User: A lone cysteine sits in the site this 84-residue minibinder faces on its target, the citrate lyase acyl carrier protein from Sporomusaceae.

Target: MQKLLQPGQAGTVESNDIIITIAPANPGAGIIIELNSPVIKQYGLRITQVIQEALVSQGITDAQVHANDKGALDCTIRARLQTAVQRASAKGGI

Starting binder: SLLNSEEPVEVSKMGLENIMELIKLAGYDISDEEIKKYSKFDKKKGVYIVPMLLVKMAIEGLKKLRKRLDKEEYNFILSQISLN

Folding the sequences together gives this model.
């Protein structure tokens, strides 16, 4: 089980990318996701599900997530999220 | 190297989803439904068994993301689609 210690961020604001910030939340808060995306009406639920499933698979049950999507592939979303979690789980960076 | 093997690859559900997306990125004209037909679920292990041909096609797609992703991110995706 990974423990979030601080905000962590990964990704870029470029086309076909996503920038994700994850931060600690109180126990029992659940995974709270704020998503901005040009395809939010068509794919917003899917993007949210990808983020939530990736966090749960890493043993994270409570987190604040802010994501600004510019049309990222799901595999890119998963990779950026992994990096953001690593950065949020490490003191002083990496 | 696992990528030199002709044996099928065991992947999670997430790994299969990455494979389908990356095959499309590589430009292959094979549907998600067809990929799923060739990728049997093993209930005993809880994994999907994916033919190496499909994994190789997905790796072609992954290479197109190489300039965007850092080394760890690239390897993370690679590990999900080519697990032992």
């Amino acid at each position: 089980m990974q423990k979030l210690l601080q905000p962590g961020q990964a990704g870029t604001v470029e086309s076909n990318d996503i920038i994700i910030t994850i931060a600690p939340a109180n126990p029992g808060a659940g995974i709270i996701i704020e998503l901005n995306s040009p395809v939010i009406k068509q794919y917003g639920l899917r993007i949210t599900q990808v983020i939530q499933e990736a966090l749960v698979s890493q043993g994270i049950t409570d987190a604040q997530v802010h994501a600004n999507d510019k049309g990222a592939l799901d595999c890119t979303i998963r990779a950026r999220l992994q990096t953001a979690v690593q950065r949020a789980s490490a003191k002083g960076g990496i | 190297s696992l990528l030199n093997s002709e044996e099928p690859v065991e992947v999670s559900k997430m790994g299969l989803e990455n494979i389908m997306e990356l095959i499309k990125l590589a430009g292959y004209d094979i549907s998600d439904e067809e990929i799923k037909k060739y990728s049997k679920f093993d209930k005993k292990k809880g994994v999907y068994i994916v033919p190496m041909l499909l994994v190789k096609m997905a790796i072609e797609g992954l290479k197109k993301l190489r300039k965007r992703l850092d080394k760890e991110e690239y390897n993370f995706i690679l590990s999900q689609i080519s697990l032992n």

Reply: That is target Cys75, on a helix with Asp74, Arg78, Ala79 and Arg80. The structures and binding effects here, however plausible, are computed rather than measured. Each trial changes the binder and is judged against the baseline, the best design so far.

User: Binder Glu21, in helix 1, lies against target Leu73 and Asp74 and hydrogen-bonds to the backbone of Asp74 and Cys75. Choose one label for E21W: beneficial, detrimental or neutral.

Reply: Detrimental, by prediction. The binder has no reliable placement, perhaps because tryptophan is too bulky and gives up those hydrogen bonds.

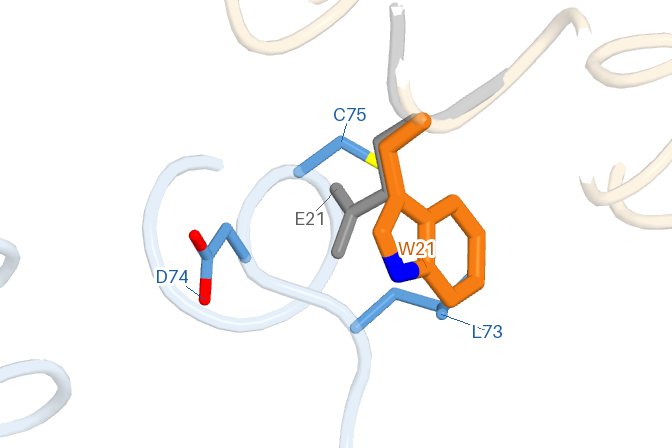
E21W overlaid on the earlier pose near target Leu73, Asp74 and Cys75, with the old side chain gray, the new orange and target residues blue. These views use one predicted model apiece and draw its polar contacts as dashes; the discussion ignores those that don't recur across predictions.

User: Binder Ile77, in helix 4, rests on target Cys75 and Ala79. Tighter or looser binding after I77W?

Reply: Looser, the prediction says, with the docking uncertain. Ile77 meets small side chains close to the target helix, probably leaving no room for an indole ring.

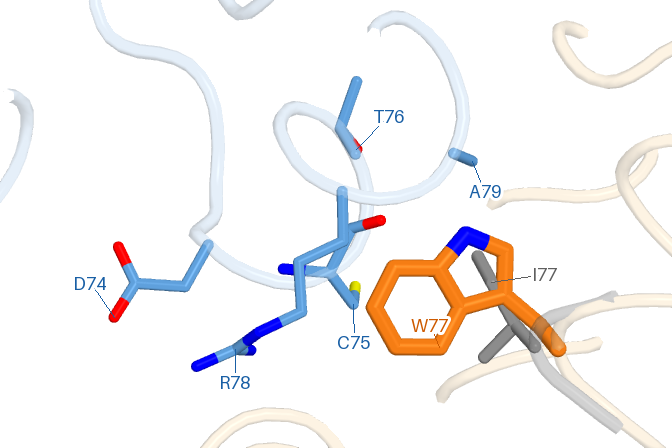
I77W overlaid on the earlier pose, near target Cys75, Arg78 and Ala79.

User: Binder Glu21 also holds its negative charge near target Asp74. Would E21Q make binding worse or better?

Reply: Better, as modelled, so it enters the baseline. Gln21 keeps the packing and the bond to Asp74's backbone, loses the bond to Cys75, and gains one to Asp74's side chain. The amide likely turns repulsion into attraction, outweighing losses that include binder Glu17's salt bridge to target Arg78.

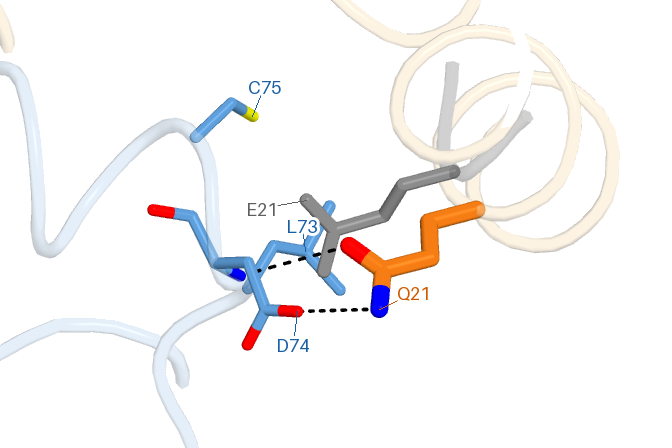
E21Q beside target Leu73, Asp74 and Cys75.

User: Binder Leu22, in helix 1, sits against target Cys75. Compared with the baseline, does L22E improve binding?

Reply: No, predicted binding declines sharply, and no trustworthy complex emerges. Burying a carboxylate against a largely nonpolar cysteine is probably costly.

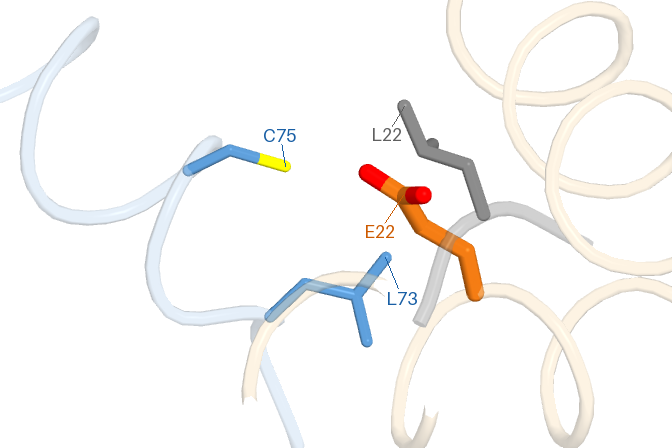
L22E near target Leu73 and Cys75.

User: L22Y puts an aromatic ring at that same contact with target Cys75. Beneficial, detrimental or neutral?

Reply: Strongly detrimental in the prediction, again without a settled placement. With both glutamate and tyrosine failing, this spot seems to need modest size as well as nonpolar character.

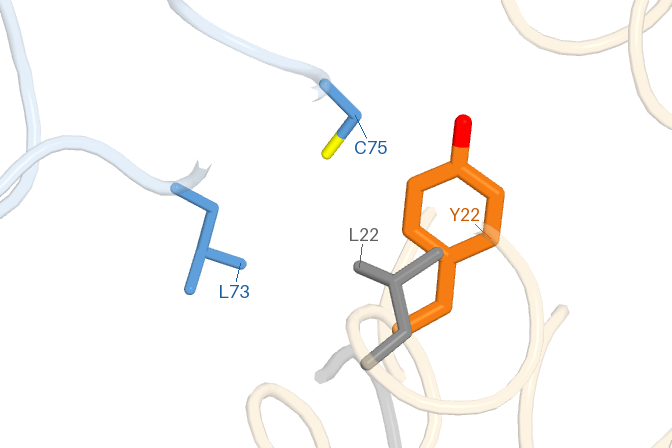
L22Y near target Leu73 and Cys75.

User: In helix 1, binder Met14 leans on target Arg78, and binder Leu25 on target Leu73. Tighter or looser after M14Q+L25I?

Reply: Much looser, as computed, and the complex is too uncertain to show new contacts. Glutamine is more polar than methionine, and isoleucine branches nearer the backbone than leucine. Either could upset packing, but this trial cannot separate them.

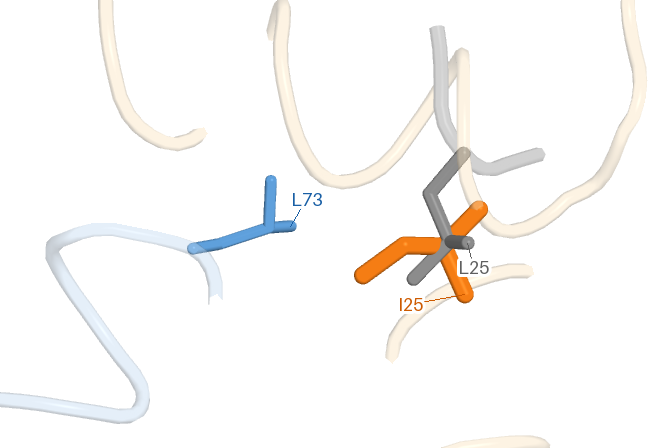
The L25I change beside target Leu73.

User: Binder Leu69, in a loop, only grazes target Arg80. Hypothetically, would L69Y make binding worse or better?

Reply: Far worse, by prediction, with no dependable docking. So slight a contact does not explain the drop, though the larger ring might disturb the binder's own loop.

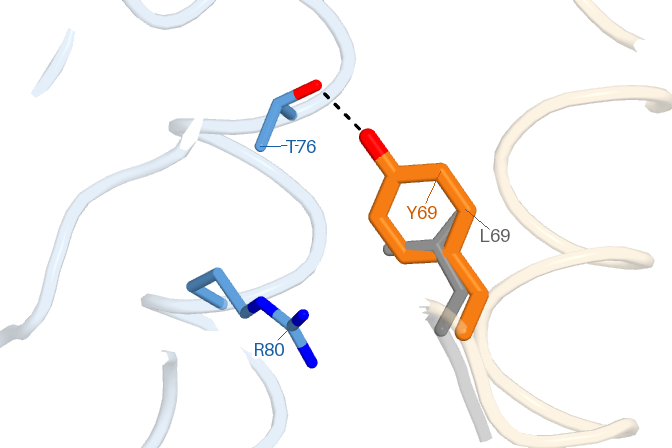
L69Y near target Thr76 and Arg80.

User: Binder Asn18, in helix 1, touches target Cys75 and hydrogen-bonds to Arg78. Does N18D improve on the baseline?

Reply: Yes, predicted binding improves greatly, and the change is kept alongside Gln21. Asp18 still touches Cys75 and now forms a salt bridge with Arg78. Aspartate has nearly asparagine's shape, so it probably adds charge attraction without disturbing the fit. Binder Glu73 meanwhile stops packing against target Thr83.

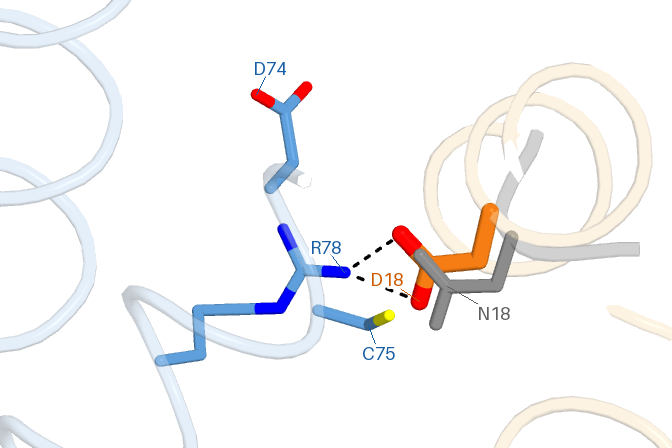
N18D among target Asp74, Cys75 and Arg78.

User: Binder Gln21 touches target Leu73 and bonds to Asp74. Binder Arg68, in helix 3, pairs with target Glu14, hydrogen-bonds to the Ser15 and Asn16 backbone, touches Asp17, and bonds to Arg80 through its own backbone. Which label fits Q21I+R68K: beneficial, detrimental or neutral?

Reply: Detrimental, by a wide computed margin. Ile21 retains only the Leu73 contact, Lys68 loses Glu14 and Ser15, and binder Leu22 and Leu25 come away from target Leu73. Lost polar bonds are a likely cause, though neither change can be blamed alone.

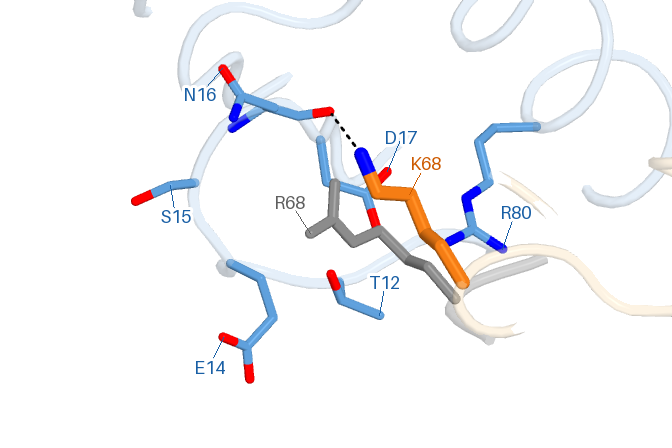
The R68K change near target Glu14, Ser15, Asn16, Asp17 and Arg80.

User: Binder Leu25 rests on target Leu73, while binder Ser82, in a loop, makes no lasting contact. Tighter or looser after L25F+S82N?

Reply: Tighter, as predicted, and both join the baseline. Phe25 spans target Leu73 and Asn16, while Asn82 finds no regular partner. The ring's wider reach is a plausible reason, although neither change is tried alone.

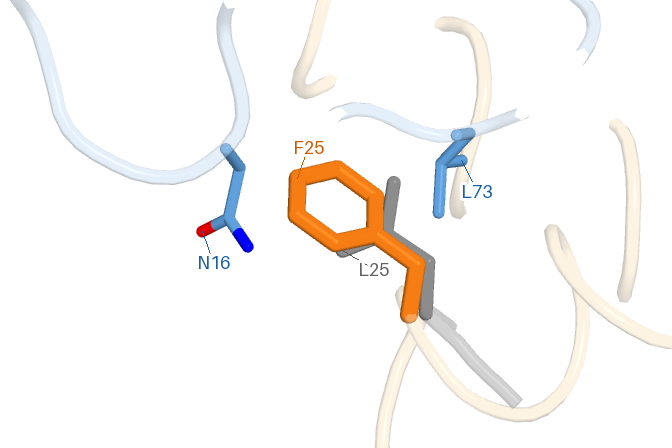
The L25F change with target Asn16 and Leu73.

User: With binder Phe25 now against target Asn16 and Leu73, would F25K make binding worse or better?

Reply: Worse, in the model. Lys25 reaches Leu73 but loses Asn16, and a salt bridge gained between binder Arg68 and target Glu14 does not compensate. A flexible, charged chain probably covers this patch less well than a flat ring.

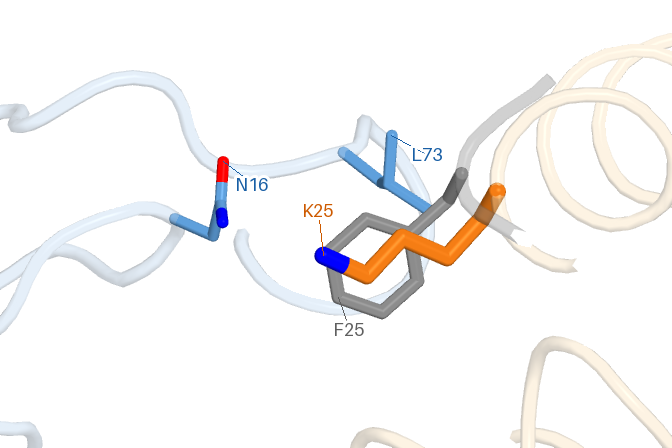
F25K near target Asn16 and Leu73.

User: Binder Phe76, in helix 4, lies across target Arg78, Ala79 and Gln82. Does the F76N version bind better than the baseline?

Reply: No, modelled binding declines. Asn76 hydrogen-bonds to Gln82 but gives up the packing. That bond apparently cannot replace the ring's broad cover of the target helix.

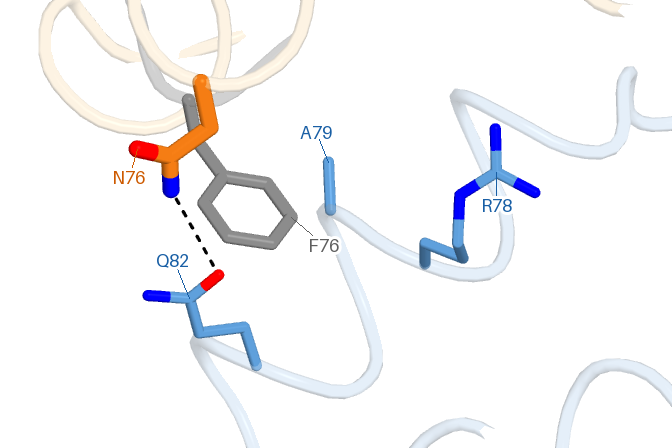
F76N by target Arg78, Ala79 and Gln82.

User: F25G removes the binder's ring from target Asn16 and Leu73. Is it beneficial, detrimental or neutral?

Reply: Highly detrimental, by prediction. Gly25 makes no persistent contact, and glycine may also weaken helix 1. The drop exceeds that with lysine, which still reaches Leu73, suggesting that coverage here matters.

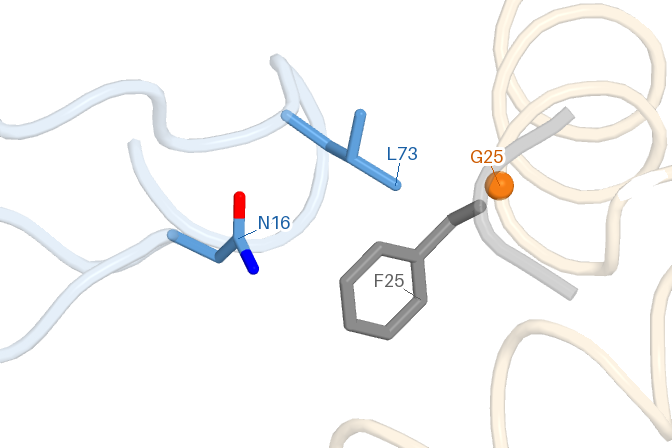
F25G near target Asn16 and Leu73.

User: Binder Met14 lies along target Arg78. Tighter or looser after M14E?

Reply: Neither, really, as computed, so Met14 stays. The glutamate keeps the packing and adds a salt bridge to Arg78. Since binder Asp18 already pairs with that arginine, another acid may add little.

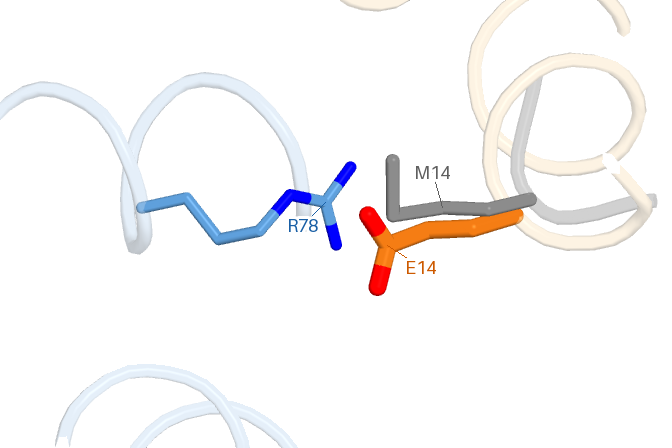
M14E beside target Arg78.

User: Would M14V, shortening that same side chain against target Arg78, make binding worse or better?

Reply: Neither better nor worse in the prediction, and the baseline holds. Val14 only brushes Arg78, while binder Arg68 trades its contact with target Glu14 for a bond to the Asn16 backbone. Binder position 14 seems tolerant, which hints, without proof, that L25I drives the loss in M14Q+L25I.

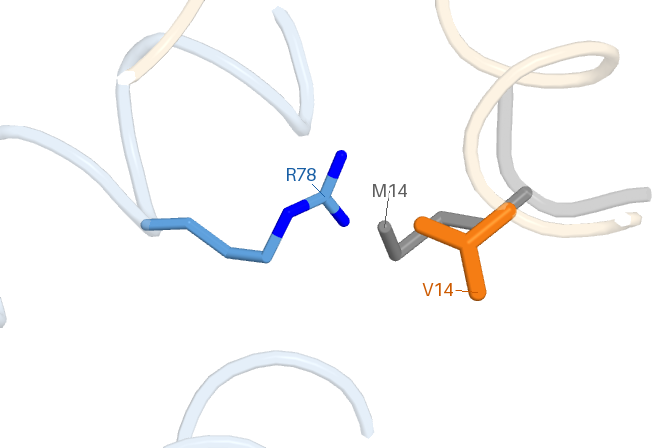
M14V beside target Arg78.

User: Binder Leu22 now touches target Leu73 and Cys75. Binder Arg68 touches target Glu14 and Asp17, with hydrogen bonds to Ser15's backbone and, from its own backbone, to Arg80. Does L22H+R68M improve on the baseline?

Reply: No, binding is expected to decline. His22 keeps Cys75 but loses Leu73. Met68 settles against target Asn16, Asp17 and Thr76 and keeps the Arg80 bond, but loses Glu14 and Ser15. Poorer nonpolar packing, the missing hydrogen bond, or both could be responsible.

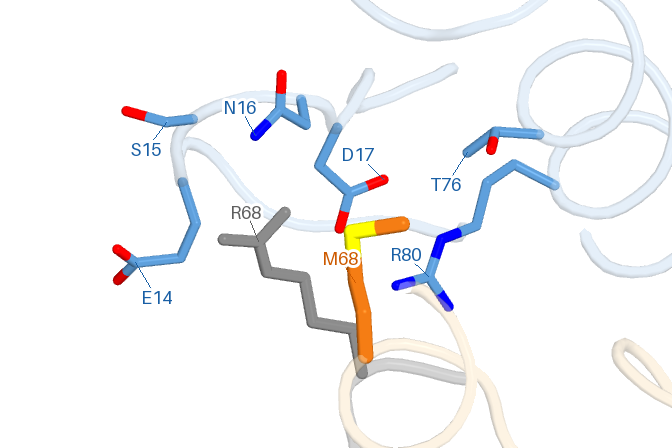
The R68M change near target Glu14, Ser15, Asn16, Asp17, Thr76 and Arg80.

User: Which design is best overall?

Reply: The one carrying N18D+E21Q+L25F+S82N. Its interface is confidently modelled, and it is predicted to bind far better than the start.

Final binder: SLLNSEEPVEVSKMGLEDIMQLIKFAGYDISDEEIKKYSKFDKKKGVYIVPMLLVKMAIEGLKKLRKRLDKEEYNFILSQINLN

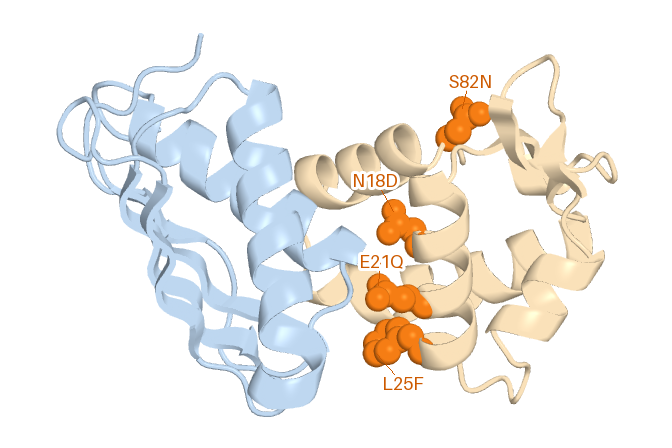
The final complex, with the target pale blue, the binder pale orange and the changed side chains as orange spheres.

User: What does this target want from a binder?

Reply: The predictions favor nonpolar cover over target Leu73, Cys75 and Ala79, bordered by well-matched polar groups. On binder helix 1, that means aspartate at 18 for target Arg78, a neutral amide at 21 for Asp74, leucine at 22 over Cys75, and a broad ring at 25 across Leu73 and Asn16. On helix 4, they favor aromatic Phe76 and compact Ile77 against the target helix.

The best design also keeps binder Arg68 against the target loop around Ser15, though it is only ever replaced alongside another change. Binder Glu17 and Glu73 pair with target Arg46 and Arg80 respectively, but go untested. Binder position 14 accepts methionine, glutamate or valine about equally.

The predictions argue against tryptophan at binder position 21 or 77, an acid at 21 or 22, tyrosine at 22 or 69, and trading the rings at 25 and 76 for small or polar side chains.